# Reading binder mutations against an archaeal DUF424 protein

The target is a DUF424 domain-containing protein from unclassified Archaea, possibly just one domain of it.

Target sequence: MHGLRRQVPHKNMIFSKTHKSGNELLLSACDSSLIGSKLTNGEGGVIEVSENFYGNTETTPEQLLILIRSATIVNLLGQETIKAAAENKICTPENIITIQGVPHAQIFRIF

Starting minibinder: MASKRATAERRWRELRRALRRAARRRGDPKEERAVERFLRFADRLVEQGEDADDILEMLLAYYISISEKLKRQ

The two are predicted to dock like this:
């Protein structure tokens, strides 16, 4: 006999993955709830939010900030992910766009 | 050479041209350099065995981002 309580839905987490080639290290990170979603601005193609690109490794806000410091390209998708990254001040209103209500930023760092 | 491979290569070429064109319309040389840097990186990831469709989605996202910024100009 099962109890009447159901698990509260899991908190939306941050997933991330690093992609390295040559002198570039791309950090991709997104809200875990976005994996498998399809996003469009109505004028171009449809973006499928891929686990292969954004990863499936749970990443705390603190861990995300550490990863950002070593990345040369940073790709952020989702409100929780961008909020966590804000401490590094790499996200400005000018470099954030919104796709179907989902914030997105891609930042190229100069060292 | 498989038909799927030829189709993917065509999609890559078309998106690369579109991304470059959008960057030129932005009128910012730094954005044009960023696009070229990103395209080189994307090419290398595919050569290393990253799934070309996943990288294509990444390029499409960048194109949409530039397109949204163009609307603000």
């Amino acid at each position: 006999m099962h109890g009447l309580r159901r698990q509260v839905p899991h908190k939306n987490m941050i997933f991330s993955k690093t992609h390295k080639s040559g002198n570039e290290l791309l950090l991709s990170a997104c809200d875990s709830s976005l994996i498998g979603s399809k996003l469009t601005n109505g004028e171009g193609g449809v973006i499928e939010v891929s686990e292969n690109f954004y990863g499936n490794t749970e990443t705390t806000p603190e861990q995300l900030l550490i990863l950002i410091r070593s990345a040369t390209i940073v790709n952020l998708l989702g409100q929780e992910t961008i909020k966590a990254a804000a401490e590094n001040k790499i996200c400005t209103p000018e470099n954030i766009i919104t796709i179907q209500g989902v914030p997105h930023a891609q930042i190229f760092r100069i060292f | 050479m498989a038909s799927k491979r030829a189709t993917a290569e065509r999609r890559w070429r078309e998106l690369r041209r579109a991304l470059r064109r959008a960057a030129r319309r932005r009128g910012d040389p730094k954005e044009e350099r960023a696009v070229e840097r990103f395209l080189r990186f994307a090419d290398r990831l595919v050569e290393q065995g990253e799934d070309a469709d996943d990288i294509l989605e990444m390029l499409l996202a960048y194109y949409i981002s530039i397109s949204e910024k163009l609307k603000r100009q």

Every structure and binding outcome here is computed, and nothing has been measured.

## 1. E68A and R72Y

In the binder's third helix, Glu68 hydrogen-bonds to target Asn41 and rests against Ile97, while Arg72 bonds to the target's Ile96 backbone. The model suggests that E68A with R72Y leaves affinity far lower than before, so the starting design remains the parent.

Ala68 keeps only target Ile97, Tyr72 finds no stable partner, and binder Lys71 loses its salt bridge to target Glu43. Alanine may cover too little surface, or tyrosine may fit poorly, but the pair cannot separate these explanations.

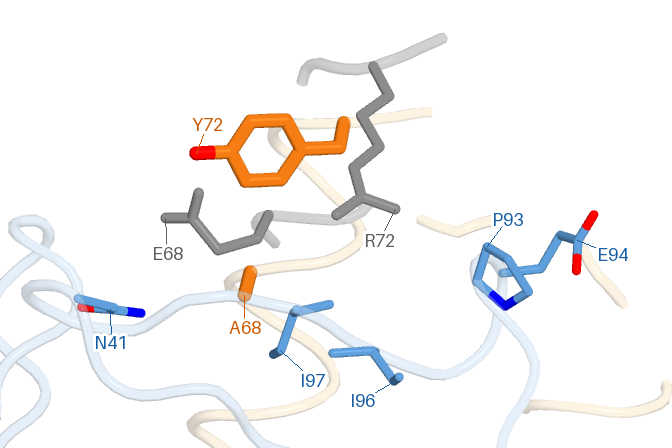
E68A and R72Y near target Asn41, Ile96 and Ile97, with old side chains gray, new ones orange and target residues blue. The close-ups each come from a single predicted structure, whose polar contacts are dashed; the text counts only contacts that most of the models share.

## 2. F38M and S65Y

Binder Phe38, in the second helix, lies against target Leu26, Ile73, Gln106 and Phe108. Ser65, in the third, only grazes target Ile97. Carrying F38M and S65Y, the design is predicted to be a stronger binder than the parent, and both mutations are kept.

Met38 retains target Leu26 and Phe108. Tyr65 spreads over target Asn95, Ile97, His104, Ala105 and Gln106, hydrogen-bonding to the Asn95 and Gln106 backbones. A large ring with a polar tip plausibly suits this mixed surface, though methionine may share the credit.

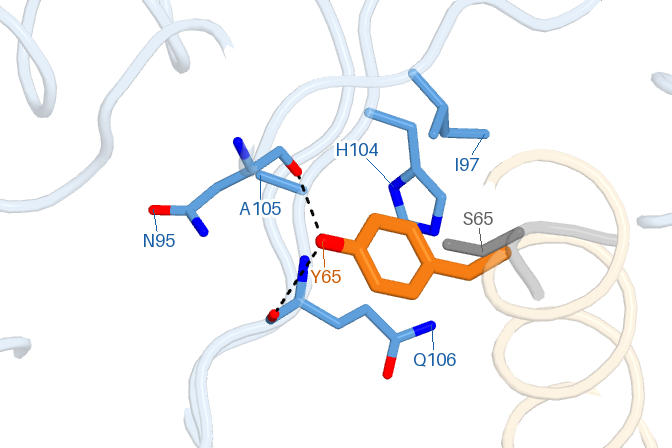
S65Y beside target Asn95, Ile97, His104, Ala105 and Gln106.

## 3. F41Q and R44K

On the binder's second helix, Phe41 covers target His19, Ser21, Glu24 and Leu26, and Arg44 leans on Ser21. Together, F41Q and R44K are expected to lower affinity sharply, so neither is kept.

Gln41 reaches only target Glu24, and Lys44 skims Ser21. Binder Arg37 also loses its hold on target Thr72, Phe108 and Arg109. Removing the ring may both uncover the patch and unsettle its neighbors.

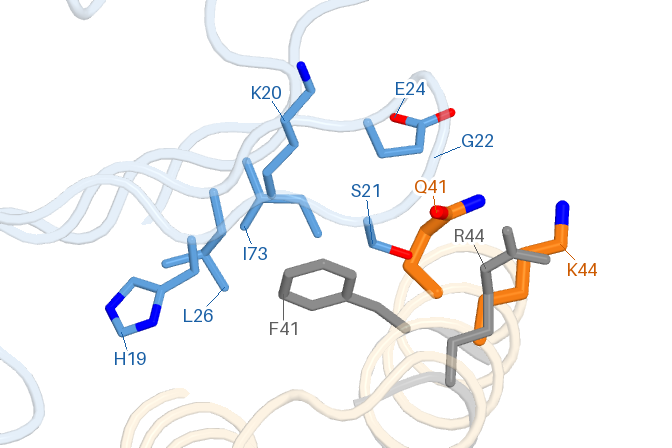
F41Q and R44K by target His19, Ser21, Glu24 and Leu26.

## 4. I64V

Binder Ile64 sits in the third helix against target Asn41, Gly45, Ile47 and Ile99. The model suggests that I64V leaves affinity about where it was, and the parent stands.

Valine gives up target Asn41 but keeps the rest. A slightly shorter branched side chain seems sufficient for these hydrophobic neighbors.

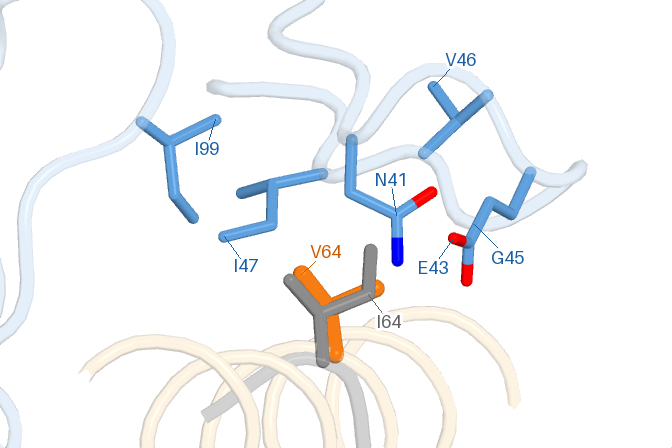
I64V among target Asn41, Gly45, Ile47 and Ile99.

## 5. Y63H

Tyr63, on the binder's third helix, has no lasting contact with the target. With Y63H, the binder is predicted to be no different in strength from the parent, which stays.

Histidine finds no partner either, which likely explains the tolerance. The backbone hydrogen bond from binder Ala61 to target Gln106 disappears without evident cost.

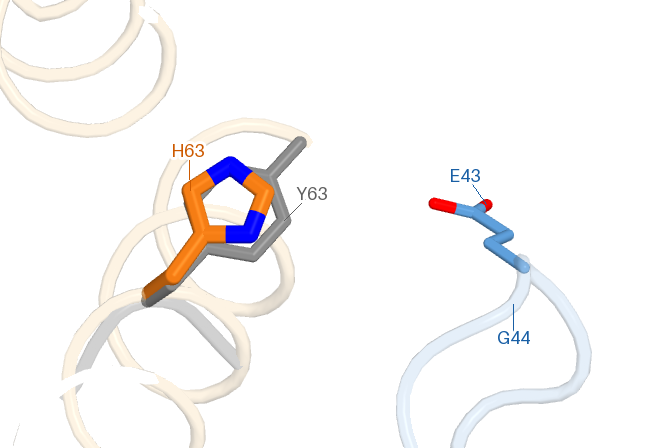
Y63H near target Glu43 and Gly44.

## 6. E68L and K71T

Binder Glu68 bonds to target Asn41 and touches Ile97, and Lys71 pairs with target Glu43. E68L with K71T is expected to leave affinity essentially intact, and the parent is unchanged.

Both polar links go, while Leu68 settles against target Ile97 and Ile99. Neither link appears essential, perhaps because leucine compensates with hydrophobic contact that the earlier alanine could not supply.

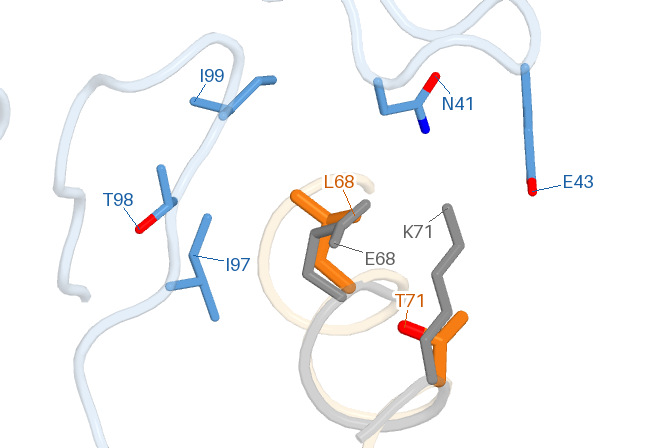
E68L and K71T near target Asn41, Glu43, Ile97 and Ile99.

## 7. R37I and K71D

From the binder's second helix, Arg37 forms a salt bridge with target Glu24, lies on Phe108 and hydrogen-bonds to the Thr72 and Arg109 backbones. Lys71 pairs with target Glu43. The model suggests that R37I with K71D leaves affinity much lower, and both are discarded.

Ile37 touches only target Ile110, and Asp71 has no stable contact. Since the Lys71 bridge was dispensable in variant 6, the lost arginine network is the likelier cause, although aspartate near target Glu43 could add repulsion.

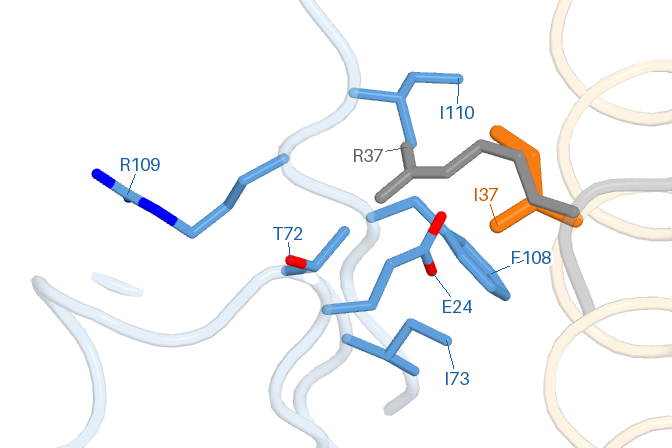
R37I near target Glu24, Thr72, Phe108, Arg109 and Ile110.

## 8. R44E and I64P

Binder Arg44 rests on target Ser21, and Ile64 meets target Asn41, Gly45, Ile47 and Ile99. Carrying R44E and I64P, the design is predicted to be a far weaker binder than the parent, so it is dropped.

Glu44 hydrogen-bonds to target Ser21, but Pro64 merely brushes target Asn41 and Ile97. Proline lacks the backbone NH that a helix needs, so it may distort the helix as well as give up the packing valine preserved. The charge reversal could also contribute.

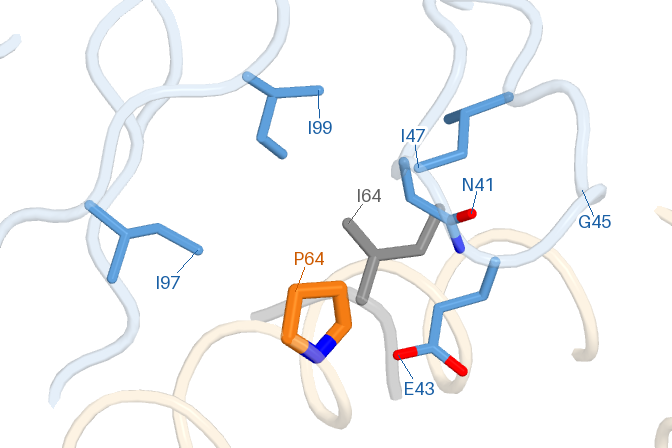
I64P near target Asn41, Ile47, Ile97 and Ile99.

## 9. R44H and R72K

In this parent, Arg44 touches target Ser21 and Arg72 has no consistent partner. R44H and R72K in the binder are expected to leave affinity much the same, and are not adopted.

His44 grazes target Ser21 and Gly22, while Lys72 bonds to the target's Ile96 backbone. Neither position seems to require arginine specifically.

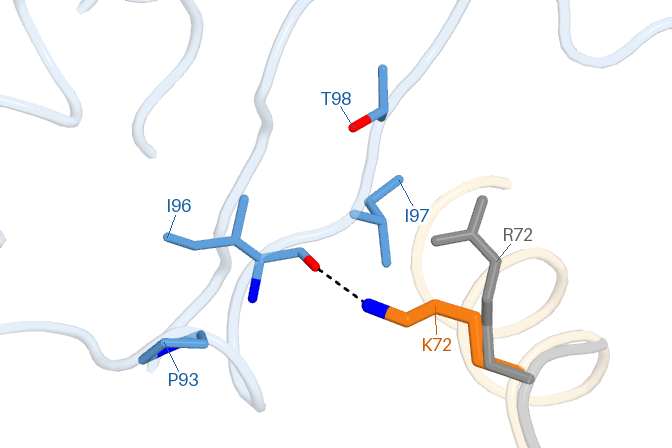
R72K near target Pro93, Ile96 and Ile97.

## 10. Q48D

Gln48, late in the binder's second helix, hydrogen-bonds to target Ser21 and the Lys20 backbone. The model suggests that Q48D leaves affinity roughly unchanged, so glutamine stays.

The shorter aspartate keeps only the bond to target Ser21, which suggests the backbone bond adds little.

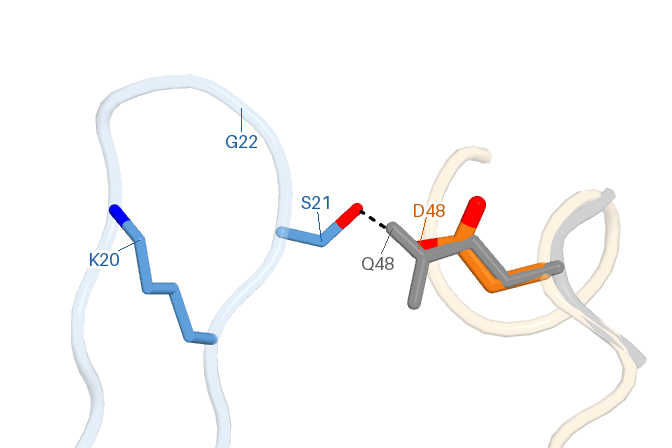
Q48D beside target Lys20, Ser21 and Gly22.

## 11. R37K and F41W

Binder Arg37 ties together target Glu24, Thr72, Phe108 and Arg109, and Phe41 covers the adjoining patch from His19 to Leu26. With R37K and F41W, the design is predicted to bind much more weakly, and the parent is retained.

Lys37 keeps the salt bridge and touches target Thr72, but loses the backbone bonds and Phe108. Trp41 meets target His19, Leu26 and Ile73 while leaving Ser21 and Glu24. Preserving charge and aromatic character is apparently not enough: arginine's flat, hydrogen-bonding tip, phenylalanine's size, or both may matter.

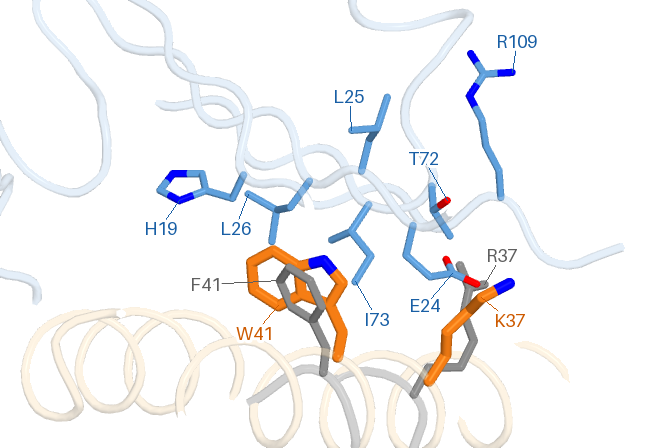
R37K and F41W among target His19, Glu24, Leu26, Thr72 and Ile73.

## 12. K30V and L60G

Lys30, in the binder's second helix, makes no regular target contact, and Leu60, in the third, only skims target Val46. K30V with L60G is expected to leave affinity about the same, and the parent carries on.

Val30 stays clear of the target, and Gly60 still skims it. Both sites probably contributed little, even though glycine generally makes helices less stable.

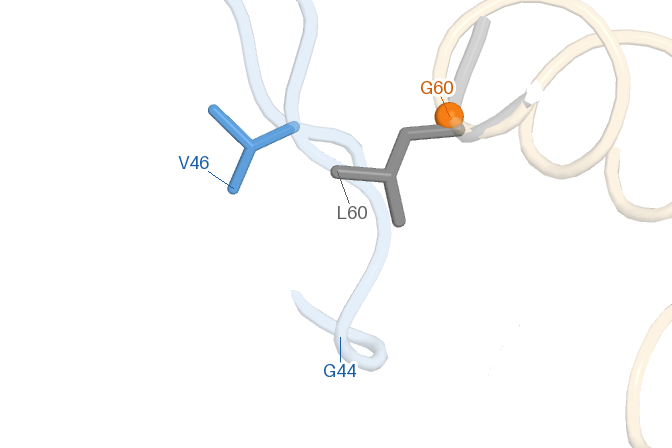
L60G near target Gly44 and Val46.

## 13. A34N

Ala34, in the binder's second helix, sits against target Phe108. The model suggests that A34N leaves affinity higher than before, and this becomes the parent.

Asn34 touches the same ring. Far away, binder Arg72 gains a hydrogen bond to the target's Pro93 backbone, while binder Met58 loses target Leu26. The gain belongs to this mutation, but the contacts do not clearly explain it.

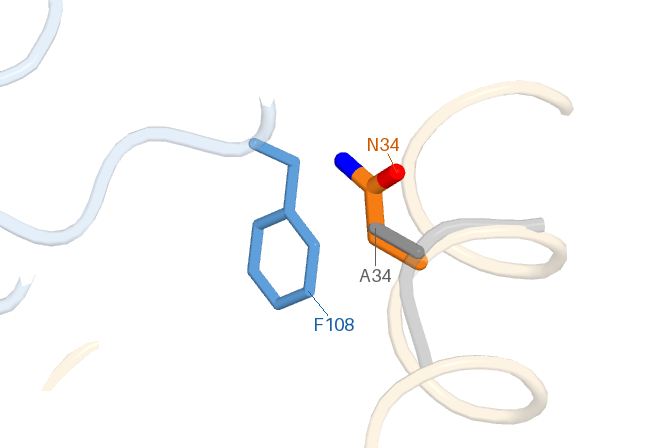
A34N beside target Phe108.

## 14. D54M and A61F

In the binder's third helix, Asp54 hydrogen-bonds to target Asn52, and Ala61 touches target Ile47. Carrying D54M and A61F, the design is predicted to be a stronger binder than the parent, and both go forward.

Met54 lies across target His19, Asn52 and Phe53, while binder Asp51 takes over the bond to Asn52. Phe61 reaches target Ile47, Tyr54, Leu77, Ile99 and His104, with its backbone bonded to Gln106. Binder Glu57 also gains a bond to the target's Ser50 backbone and no longer crowds the like-charged Glu48. Fuller contact at either site could explain the gain.

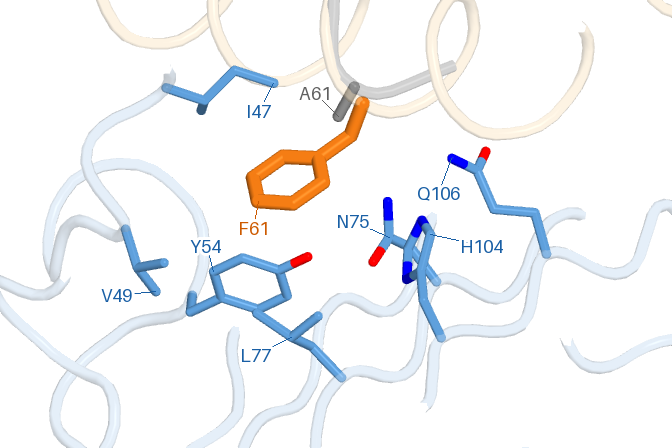
A61F among target Ile47, Tyr54, Leu77, His104 and Gln106.

## 15. R72K

Binder Arg72 now hydrogen-bonds to the target's Ile96 backbone. R72K alone is expected to leave affinity intact, and arginine remains.

Lysine makes the same bond, so either long, positive side chain appears to serve.

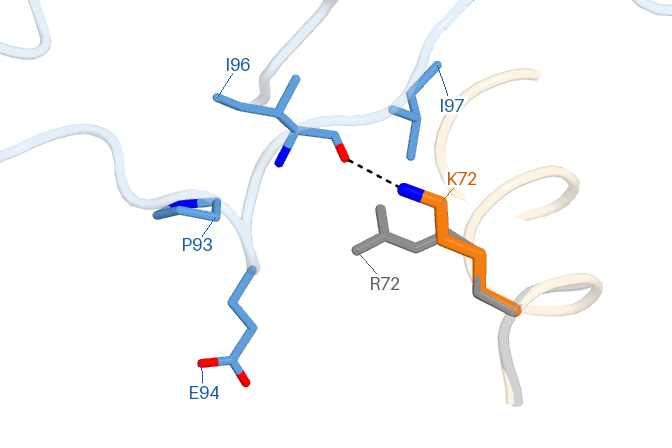
R72K near target Pro93, Glu94, Ile96 and Ile97.

## 16. Q48E and I64V

Binder Gln48 bonds to target Lys20 and Ser21, and Ile64 contacts target Asn41, Ile47 and Ile99. The model suggests that Q48E with I64V leaves affinity about where it was, so the parent holds.

Glu48 keeps the bond to target Ser21, and Val64 keeps all of isoleucine's partners. This agrees with the tolerance already seen at each position.

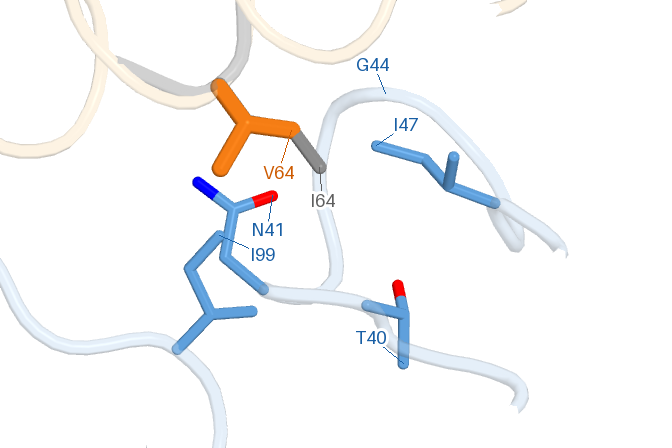
I64V among target Asn41, Ile47 and Ile99.

## 17. R10Q

Arg10 lies in the binder's first helix, with no steady partner on the target. With R10Q, predicted binding is no different from the parent's, and the mutation is left out.

Glutamine makes no contact either, as fits a position away from the interface.

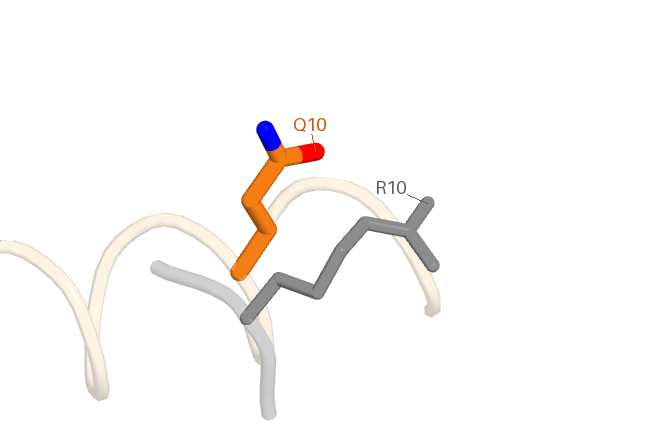
R10Q, with no target residue close enough to be drawn.

## 18. F61S and R72K

Binder Phe61 nestles among target Ile47, Tyr54, Leu77, Ile99 and His104, and Arg72 bonds to the target's Ile96 backbone. F61S with R72K is expected to leave affinity largely intact, and the parent is kept.

Ser61 trades that packing for hydrogen bonds to target Asn75, His104 and Gln106, while Lys72 only brushes target Ile97. The pocket may accept polar bonding in place of bulk, or Met54 may account for much of the gain in variant 14.

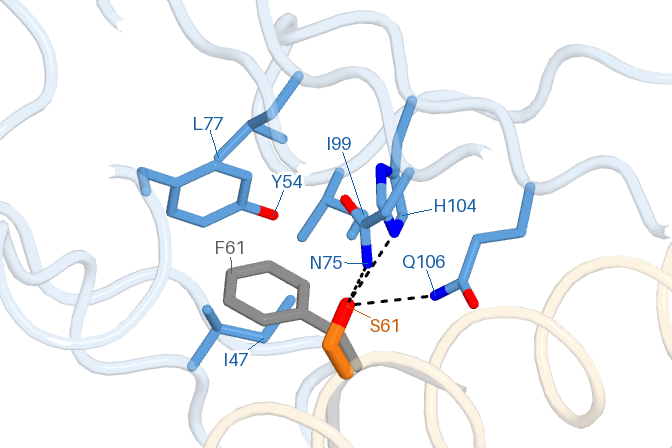
F61S near target Tyr54, Asn75, Leu77, His104 and Gln106.

## What the predictions favor

The best design is variant 14, carrying A34N, F38M, D54M, A61F and S65Y. It is predicted to bind far better than the starting design, with a confidently modelled interface.

Final sequence: MASKRATAERRWRELRRALRRAARRRGDPKEERNVERMLRFADRLVEQGEDADMILEMLLFYYIYISEKLKRQ

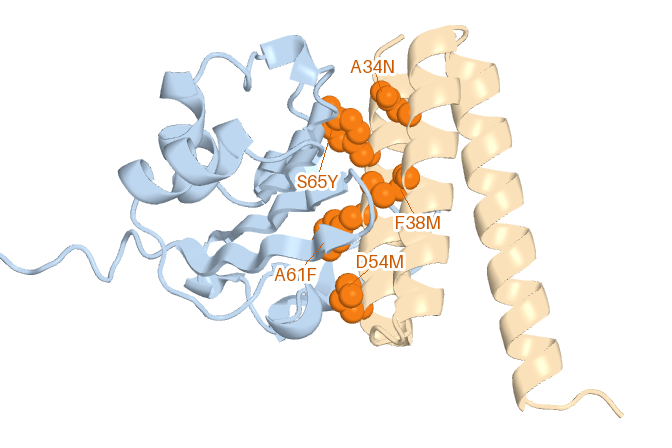
The final complex, with the target pale blue, the binder pale orange and side chains that differ from the start as orange spheres.

On the binder's second helix, the predictions favor Arg37 against target Glu24 and the Thr72 and Arg109 backbones, with Phe41 over target His19 and Leu26. Every variant replacing either fares much worse, though each has another mutation too. Asn34 and Met38 form the favored cover for target Phe108.

On the third helix, they favor Met54 by target Phe53, a branched hydrophobic residue at 64 against target Ile47 and Ile99, and Tyr65 for packing and backbone bonds around target Asn95 and Gln106. Position 61 accepts either a space-filling phenylalanine or a hydrogen-bonding serine. Of the gains, only A34N is tested alone.

Binder positions 10, 30, 48, 60 and 63 tolerate the replacements tried, as do 44 with histidine, 72 with lysine, and 68 and 71 with leucine and threonine. The predictions argue against disturbing Arg37 or Phe41, even conservatively, against proline at 64, and against combining Ala68 with Tyr72.